# Substitutions in a nanobody against an anti-sigma-B factor antagonist

The binder covers a mostly helical surface of the anti-sigma-B factor antagonist from Cyanophyceae, where a nonpolar patch lies between charged side chains and exposed backbone. All structures and outcomes here are computed, not measured.

Target sequence: MSALKIFNPTGWLGGQEANPPLLQETTAAINQGAKAILIDFTHVTFVDSMGVGILVRILKRAEKDGCHLYLCAMNSSARMIMDMIGVDQVFDIHPDRESVDRAVAERFS

Starting nanobody: QVQLVESGGGLVQAGGSLRLSCAASGFTSSVSAMAWYRQAPGKEREWVAAINLSGSIIKYADSVKGRFTISRDNAKNTVYLQMNSLKPEDTAVYYCYVPDDDYYWGQGTQVTVSA

Modelled complex:
Amino acid sequence: MSALKIFNPTGWLGGQEANPPLLQETTAAINQGAKAILIDFTHVTFVDSMGVGILVRILKRAEKDGCHLYLCAMNSSARMIMDMIGVDQVFDIHPDRESVDRAVAERFS
Amino acid sequence: QVQLVESGGGLVQAGGSLRLSCAASGFTSSVSAMAWYRQAPGKEREWVAAINLSGSIIKYADSVKGRFTISRDNAKNTVYLQMNSLKPEDTAVYYCYVPDDDYYWGQGTQVTVSA
Repeated sequence: MSALKIFNPTGWLGGQEANPPLLQETTAAINQGAKAILIDFTHVTFVDSMGVGILVRILKRAEKDGCHLYLCAMNSSARMIMDMIGVDQVFDIHPDRESVDRAVAERFS
Repeated sequence: QVQLVESGGGLVQAGGSLRLSCAASGFTSSVSAMAWYRQAPGKEREWVAAINLSGSIIKYADSVKGRFTISRDNAKNTVYLQMNSLKPEDTAVYYCYVPDDDYYWGQGTQVTVSA
């Protein structure tokens, strides 16, 4: 049974969402015993400061339960907002899905 | 109320060592990631090192790799930075950083490395 749960959000992460579905979905997977979460940003076009806040909440929730959070495929604007807020180095960010798959294999082998 | 308190800064000769501490209090649970930043006079604040909750992810800026070691004591919600082989260019105010329900910065501790 796969320990890695993969999420593929699209479009704008953050904005005016009062109820962030990504946080709800990742929290549900962690509650169900996921050992690793991947959020794949391939289809995310924009991240704002609210979106970074969502990611920090996911990170905190994952680490509390010993679940490892991977991010991949962030575009340059998303990396810039992460750096401006000062969180880019506290996440495990990979260039693509293949890099995450290698990391997962090494971590869980 | 949330507080981050850095300590351990001071004046040291080049080649010397210092150990910084940052105690986090007022959080409702153990904090997740903790990091050190520094800011030299007239320069932008720069990231130095980061550590996740379990200690399984530890990252260093290239300028400090091999000389600095980050660690944490989760029972005390405290992060440490062991700084060895200090150079004058390490002179800066060092800040503890905790991203949580908000983005918390400590007040900073001065490290001065004389030639």

Numbering is sequential along each chain, with no antibody scheme. Residues belong to the binder unless marked as the target's.

At the start, S32 in CDR1 and N52 in CDR2 hydrogen-bond to target E63. In CDR3, D100 forms a salt bridge with target K60, while Y97, P99 and Y103 gather around target V87. Framework residues Y37 and W47 meet target G86 and Q89. This design is the first running best, and a step's substitutions are carried forward only where stated.

Step 1. Predicted binding after L53V+Y103F is worse than that of the running best. V53 still rests on target E63, but S32 loses its hydrogen bond there. Lacking a hydroxyl, F103 gives up the bond to the target G53 backbone, and it trades target V87 for V52. Either substitution could be responsible.

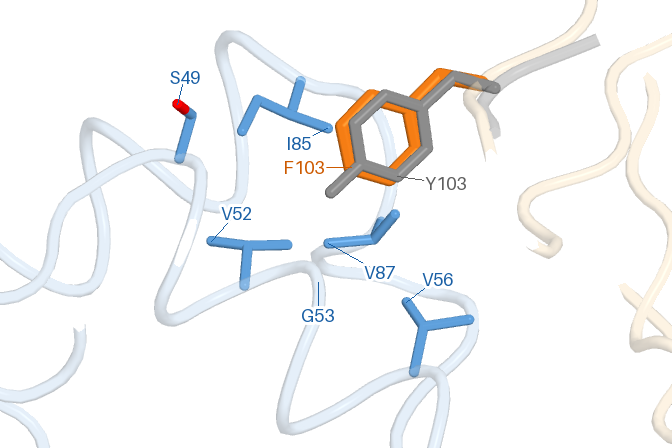
Y103F near target V52, G53, I85 and V87, with the old side chain gray, the new one orange and target residues blue. In every panel, a dashed line is a polar contact in that particular model; a bond that most other predictions lack is treated as absent in the text.

Step 2. Of the running best and the S32G+D100Y variant, the better predicted binder is the running best, by far. The variant has no reliable pose. It removes the hydroxyl that bonds to target E63 and the charge that pairs with target K60, so lost polar anchoring is a plausible cause.

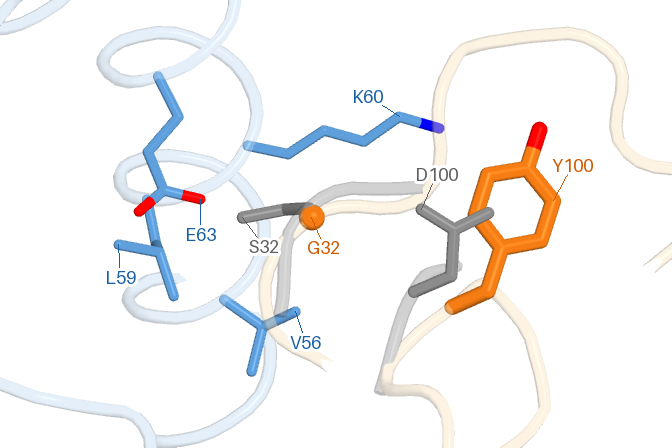
S32G+D100Y laid onto the earlier pose, near target K60 and E63.

Step 3. With S30P+P99I in place, the binder is predicted to underperform the running best. In CDR1, P30 loses serine's glancing contact with target K60. I99 keeps target V56 and V87 and adds target V90, while the L53 backbone gains a bond to target E63. These gains leave the decline unexplained.

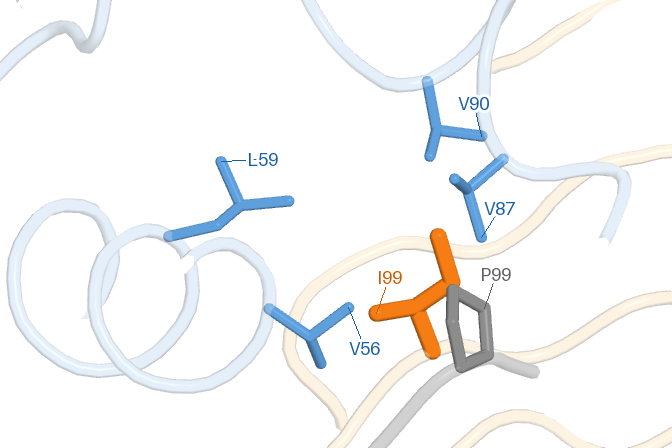
P99I among target V56, L59, V87 and V90.

Step 4. Per the model, S56T+P99I probably lowers affinity for the target. S56 in CDR2 grazes target H68 and R107, and threonine grazes only the latter. I99 again reaches target V90, and D101 gains a salt bridge with target K60, without net benefit.

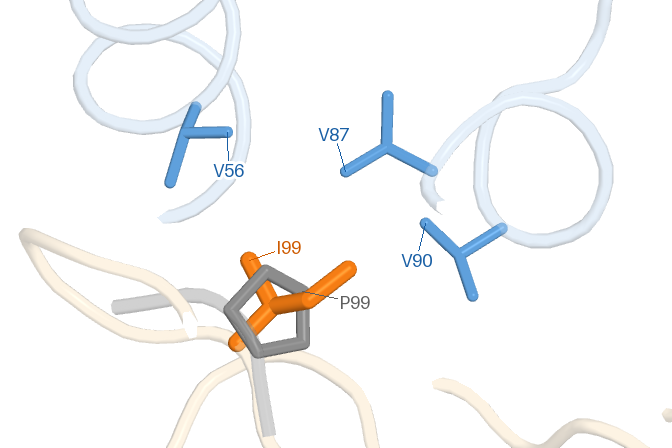
P99I beside target V56, V87 and V90.

Step 5. Predicted affinity for P99I alone goes down. Isoleucine adds target V90, N52 settles against target E63, and D101 pairs with target K60, so the contacts do not explain the cost. In this background, CDR3 may benefit from the rigidity of proline.

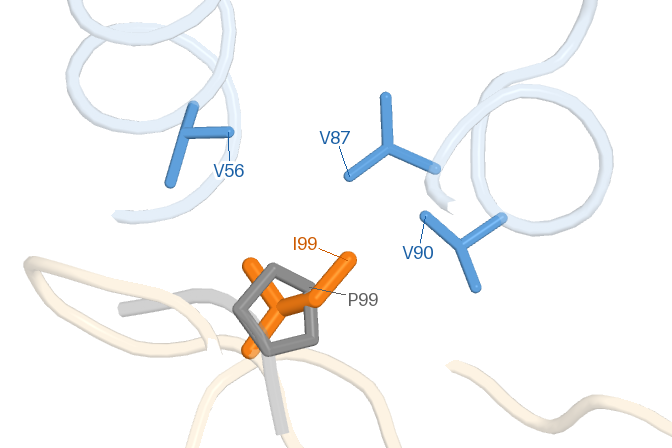
P99I facing target V56, V87 and V90.

Step 6. Modelled binding after L53I+Y103N is far worse than that of the running best, and no dependable pose emerges. Asparagine is probably too short and polar to replace the ring lying on target I85 and V87, though the altered branching at position 53, beside target E63, may contribute.

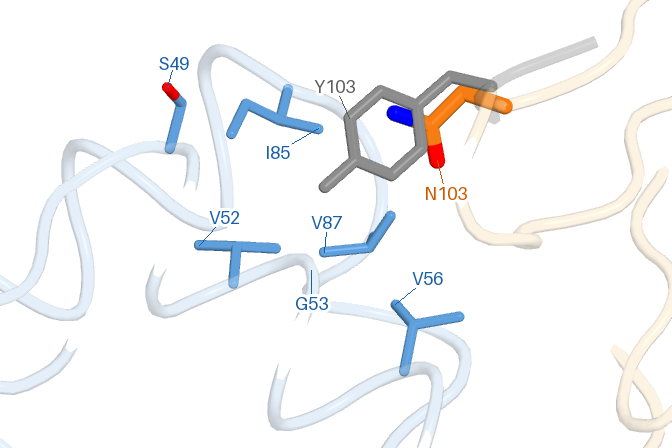
Y103N near target G53, I85 and V87.

Step 7. Between the running best and N52Q+K59E, the prediction strongly favors the running best. The variant cannot be placed with confidence. Glutamine may overreach the bond N52 makes to target E63. Glutamate cannot donate K59's hydrogen bond to the target F91 backbone, and it would bring negative charge near target D92.

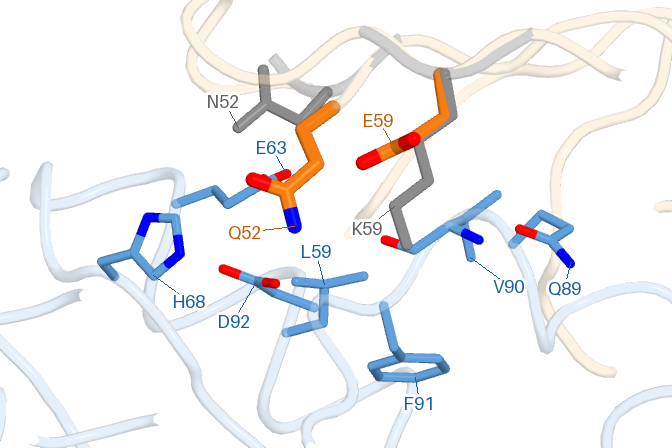
N52Q+K59E laid onto the earlier pose, near target E63, F91 and D92.

Step 8. With S54G in place, the binder underperforms the running best in the prediction. Neither residue at this CDR2 position touches the target consistently, so the contacts offer no reason. Glycine may loosen the loop with nothing gained in return.

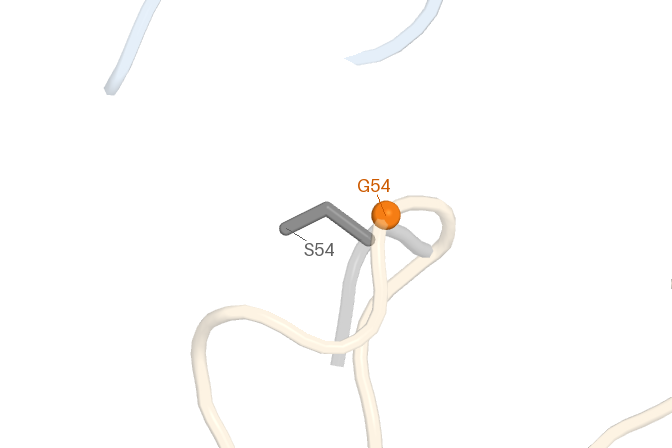
S54G, with no target residue close enough to draw.

Step 9. Per the model, I57V+D100S probably lowers affinity sharply. The pose is uncertain. Valine shortens a side chain lying against target H68 and D92, and serine removes the charge facing target K60. As in step 2, a large drop accompanies the loss of D100, but neither step isolates it.

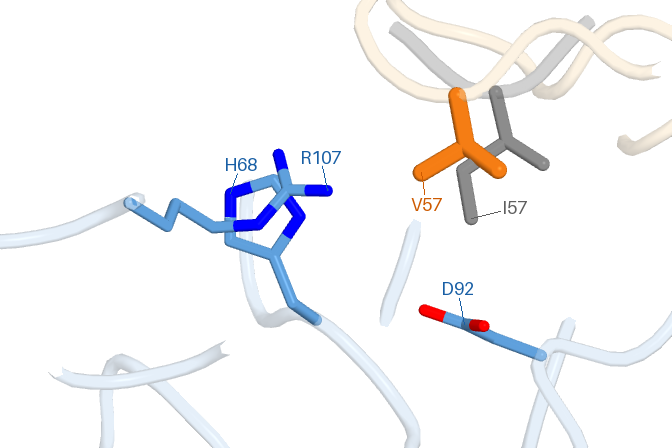
I57V near target H68, D92 and R107.

Step 10. Predicted affinity for the S29E+K59H variant goes down. Position 29 moves from brushing target K60 to a salt bridge with target K64. H59, however, loses lysine's bond to the target F91 backbone and only skims that region. The reach of lysine may matter more than the added ion pair.

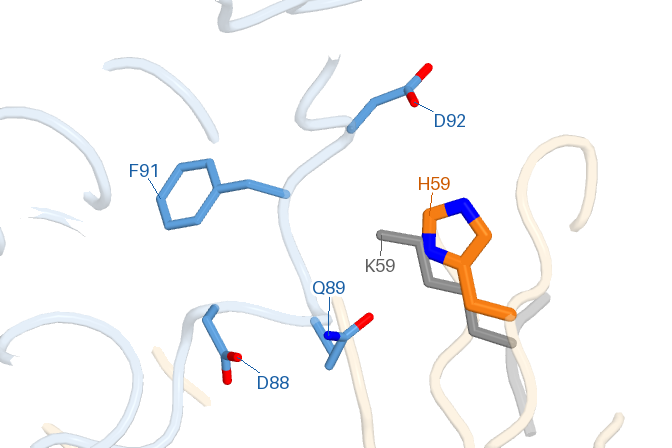
K59H near target Q89, F91 and D92.

Step 11. Predicted binding after S32A+N52T is far better than that of the running best. A32 gives up the hydrogen bond to target E63 and lies against target L59 as well as K60. T52 keeps asparagine's bond to target E63 and also presses against it. That glutamate now accepts bonds from the L53 backbone and from the S54 backbone and side chain, although I57 loses its packing on target H68, and D100 on target K60. The pair may let CDR2 close around the carboxylate, but the credit cannot be divided. Both substitutions are carried forward.

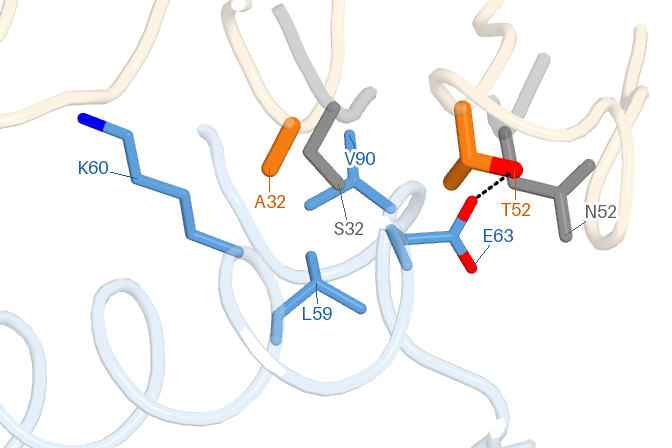
S32A+N52T beside target L59, K60, E63 and V90.

Step 12. Of the new running best and the L53K+S56K variant, the better predicted binder is the running best. K53 keeps the backbone bond to target E63 but loses leucine's packing on target E63 and K64. K56 trades serine's bond to target E63 for one to the target G66 backbone and leans on target H68. T52 also loses its bond, suggesting a looser hold on the glutamate.

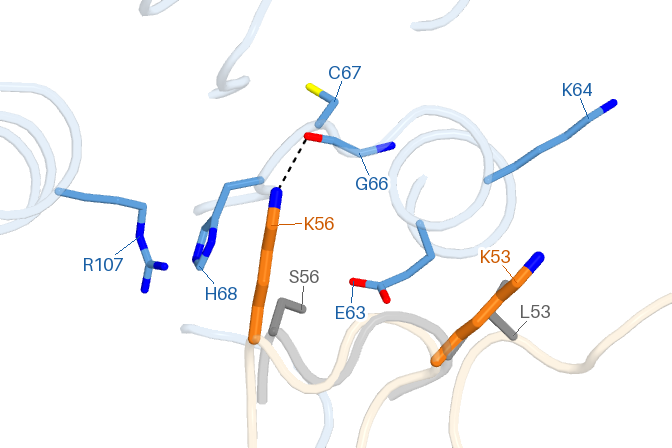
L53K+S56K near target E63, K64, G66 and H68.

Step 13. With Y97L+Y103R in place, the binder is expected to fall far short of the running best. L97 loses the bond to the target I85 backbone and hardly reaches target G86. R103 bonds to target I85 in place of the target S49 and G53 backbones, and T52 loses its bond to target E63. New contacts, including D101 against target R57, apparently cannot make up for removing both rings from the nonpolar patch.

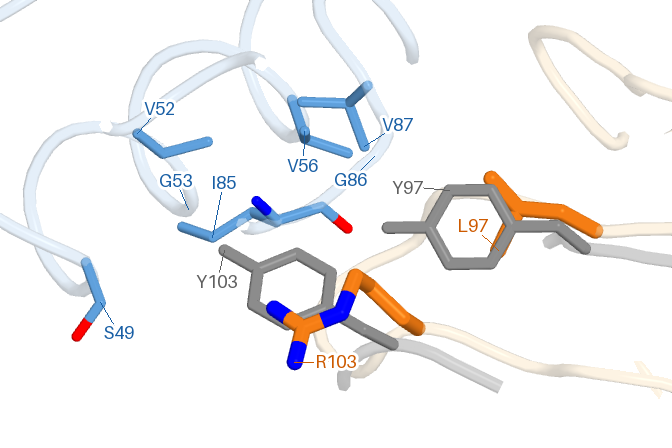
Y97L+Y103R near target S49, G53, I85 and G86.

Step 14. Per the model, Y97G+P99I probably leaves affinity about the same, and the running best stays. G97 loses tyrosine's contacts with target I85, G86 and V87, while I99 covers target V56 and V87 as proline does. Y103 loses its bonds to the target backbone. New packing by T52 on target L59 and V90, and by I57 on target H68, may offset the losses.

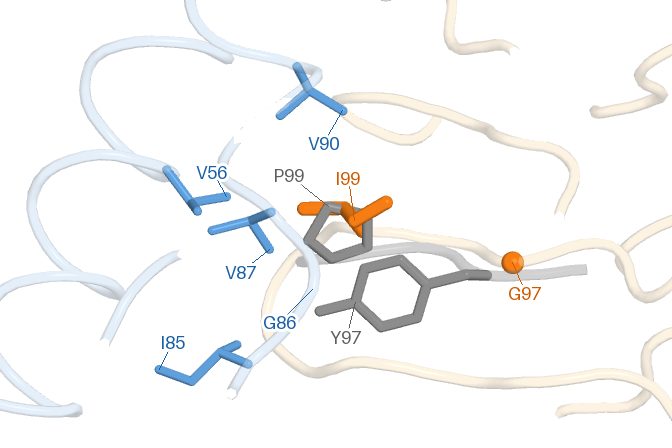
Y97G+P99I near target V56, I85, G86 and V87.

Step 15. Predicted affinity for the T52S+L53K variant goes down steeply, with no trustworthy pose. Serine keeps a hydroxyl but lacks threonine's methyl, and lysine would put positive charge beside target K64. Either could unsettle the loop around target E63.

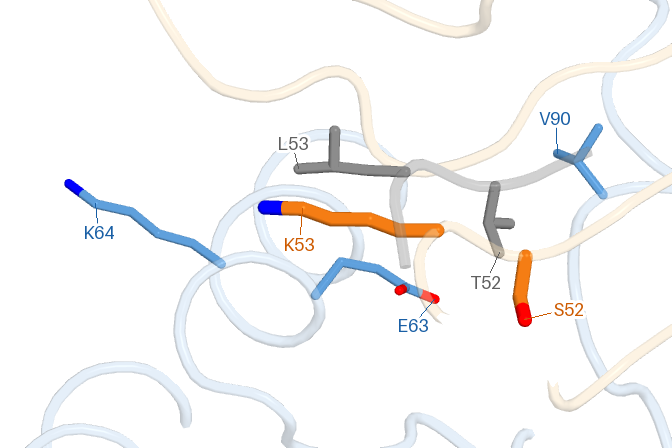
T52S+L53K near target E63, K64 and V90.

Step 16. Computed binding after S54G is better than that of the running best. Position 54 loses its side-chain bond to target E63 but keeps its backbone bond, and the G55 backbone gains one as L53 loses its own. The S30 backbone also bonds to target K60. Glycine may ease a turn around the glutamate, which this position did not engage in step 8. S54G is carried forward.

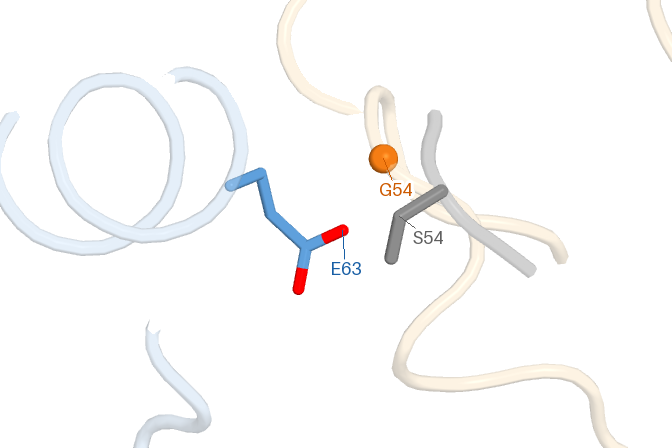
S54G beside target E63.

Step 17. Of the running best and the S56H variant, the model prefers the running best. Histidine keeps the bonds to target E63 and packs more widely, but loses serine's bond to target H68. Neighboring I57 comes off target H68 and F91, and T52 shifts from target L59 to V90. The ring may crowd a site better suited to a small residue.

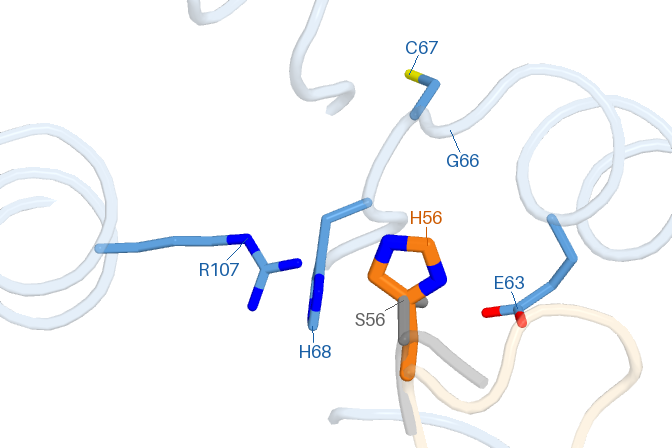
S56H among target E63, G66, H68 and R107.

Step 18. With A32D+S56Q in place, the binder is predicted to underperform the running best by a wide margin, and its placement is unresolved. Aspartate would sit near target L59 and E63, where burial and like-charge repulsion could outweigh attraction to target K60. Glutamine also replaces the small hydroxyl that bonds to target E63 and H68.

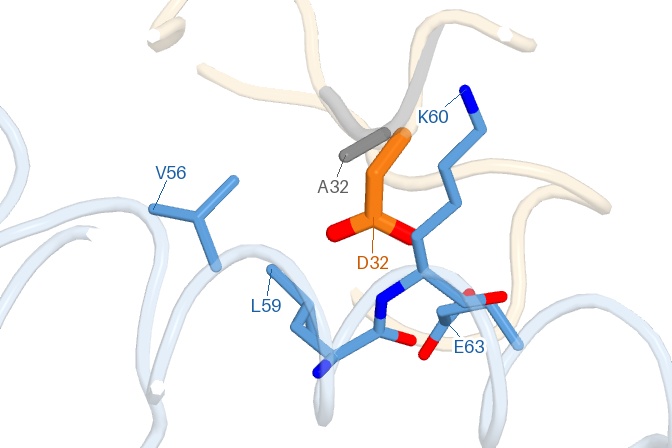
A32D laid onto the earlier pose, near target L59, K60 and E63.

Step 19. Per the model, S30P+P99I probably boosts affinity for the target. P99 by now touches only target V87, whereas I99 spans target V56, V87 and V90. P30 loses the backbone bond to target K60, but L53 shifts onto that lysine from target E63. Y103 gains target V87 while losing its bond to target G53. The same pair loses in step 3, so the intervening substitutions may seat the binder in a way that rewards the larger side chain. Both are kept, and neither is isolated here.

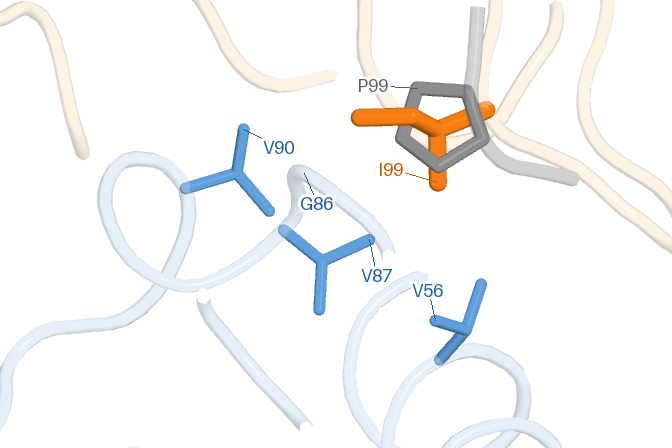
P99I near target V56, G86, V87 and V90.

The overall best is S30P+S32A+N52T+S54G+P99I, predicted to bind far better than the start, with a confidently modelled interface.

Final sequence: QVQLVESGGGLVQAGGSLRLSCAASGFTSPVAAMAWYRQAPGKEREWVAAITLGGSIIKYADSVKGRFTISRDNAKNTVYLQMNSLKPEDTAVYYCYVIDDDYYWGQGTQVTVSA

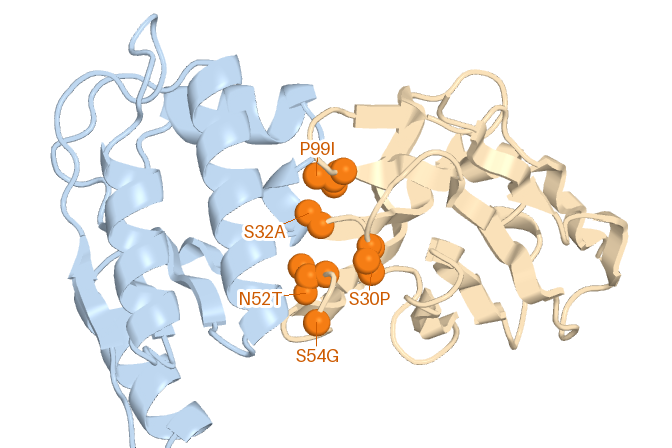
The final complex, with the target pale blue, the binder pale orange and side chains that differ from the start as orange spheres.

The predictions favor a binder that wraps target E63 in a compact CDR2, using the hydroxyls of T52 and S56 and the backbone of residues 54 to 56, with a small nonpolar A32 nearby. Around this, they favor aliphatic side chains at 53 and 57, lysine at 59 reaching the target F91 backbone, and acidic D100 opposite target K60. On the nonpolar patch, the favored design has branched I99 across the valines and aromatic Y103 on target I85 and V87. Y97 can be given up at little predicted cost alongside P99I. Many of these preferences rest on paired substitutions.

The predictions discourage charge at 32 or 53, larger residues at 56, and removal of the acid at 100 or the ring at 103. Extra contacts alone are a poor guide, and context matters: S54G and S30P+P99I lower predicted affinity in the starting design but raise it once CDR2 holds target E63 more closely.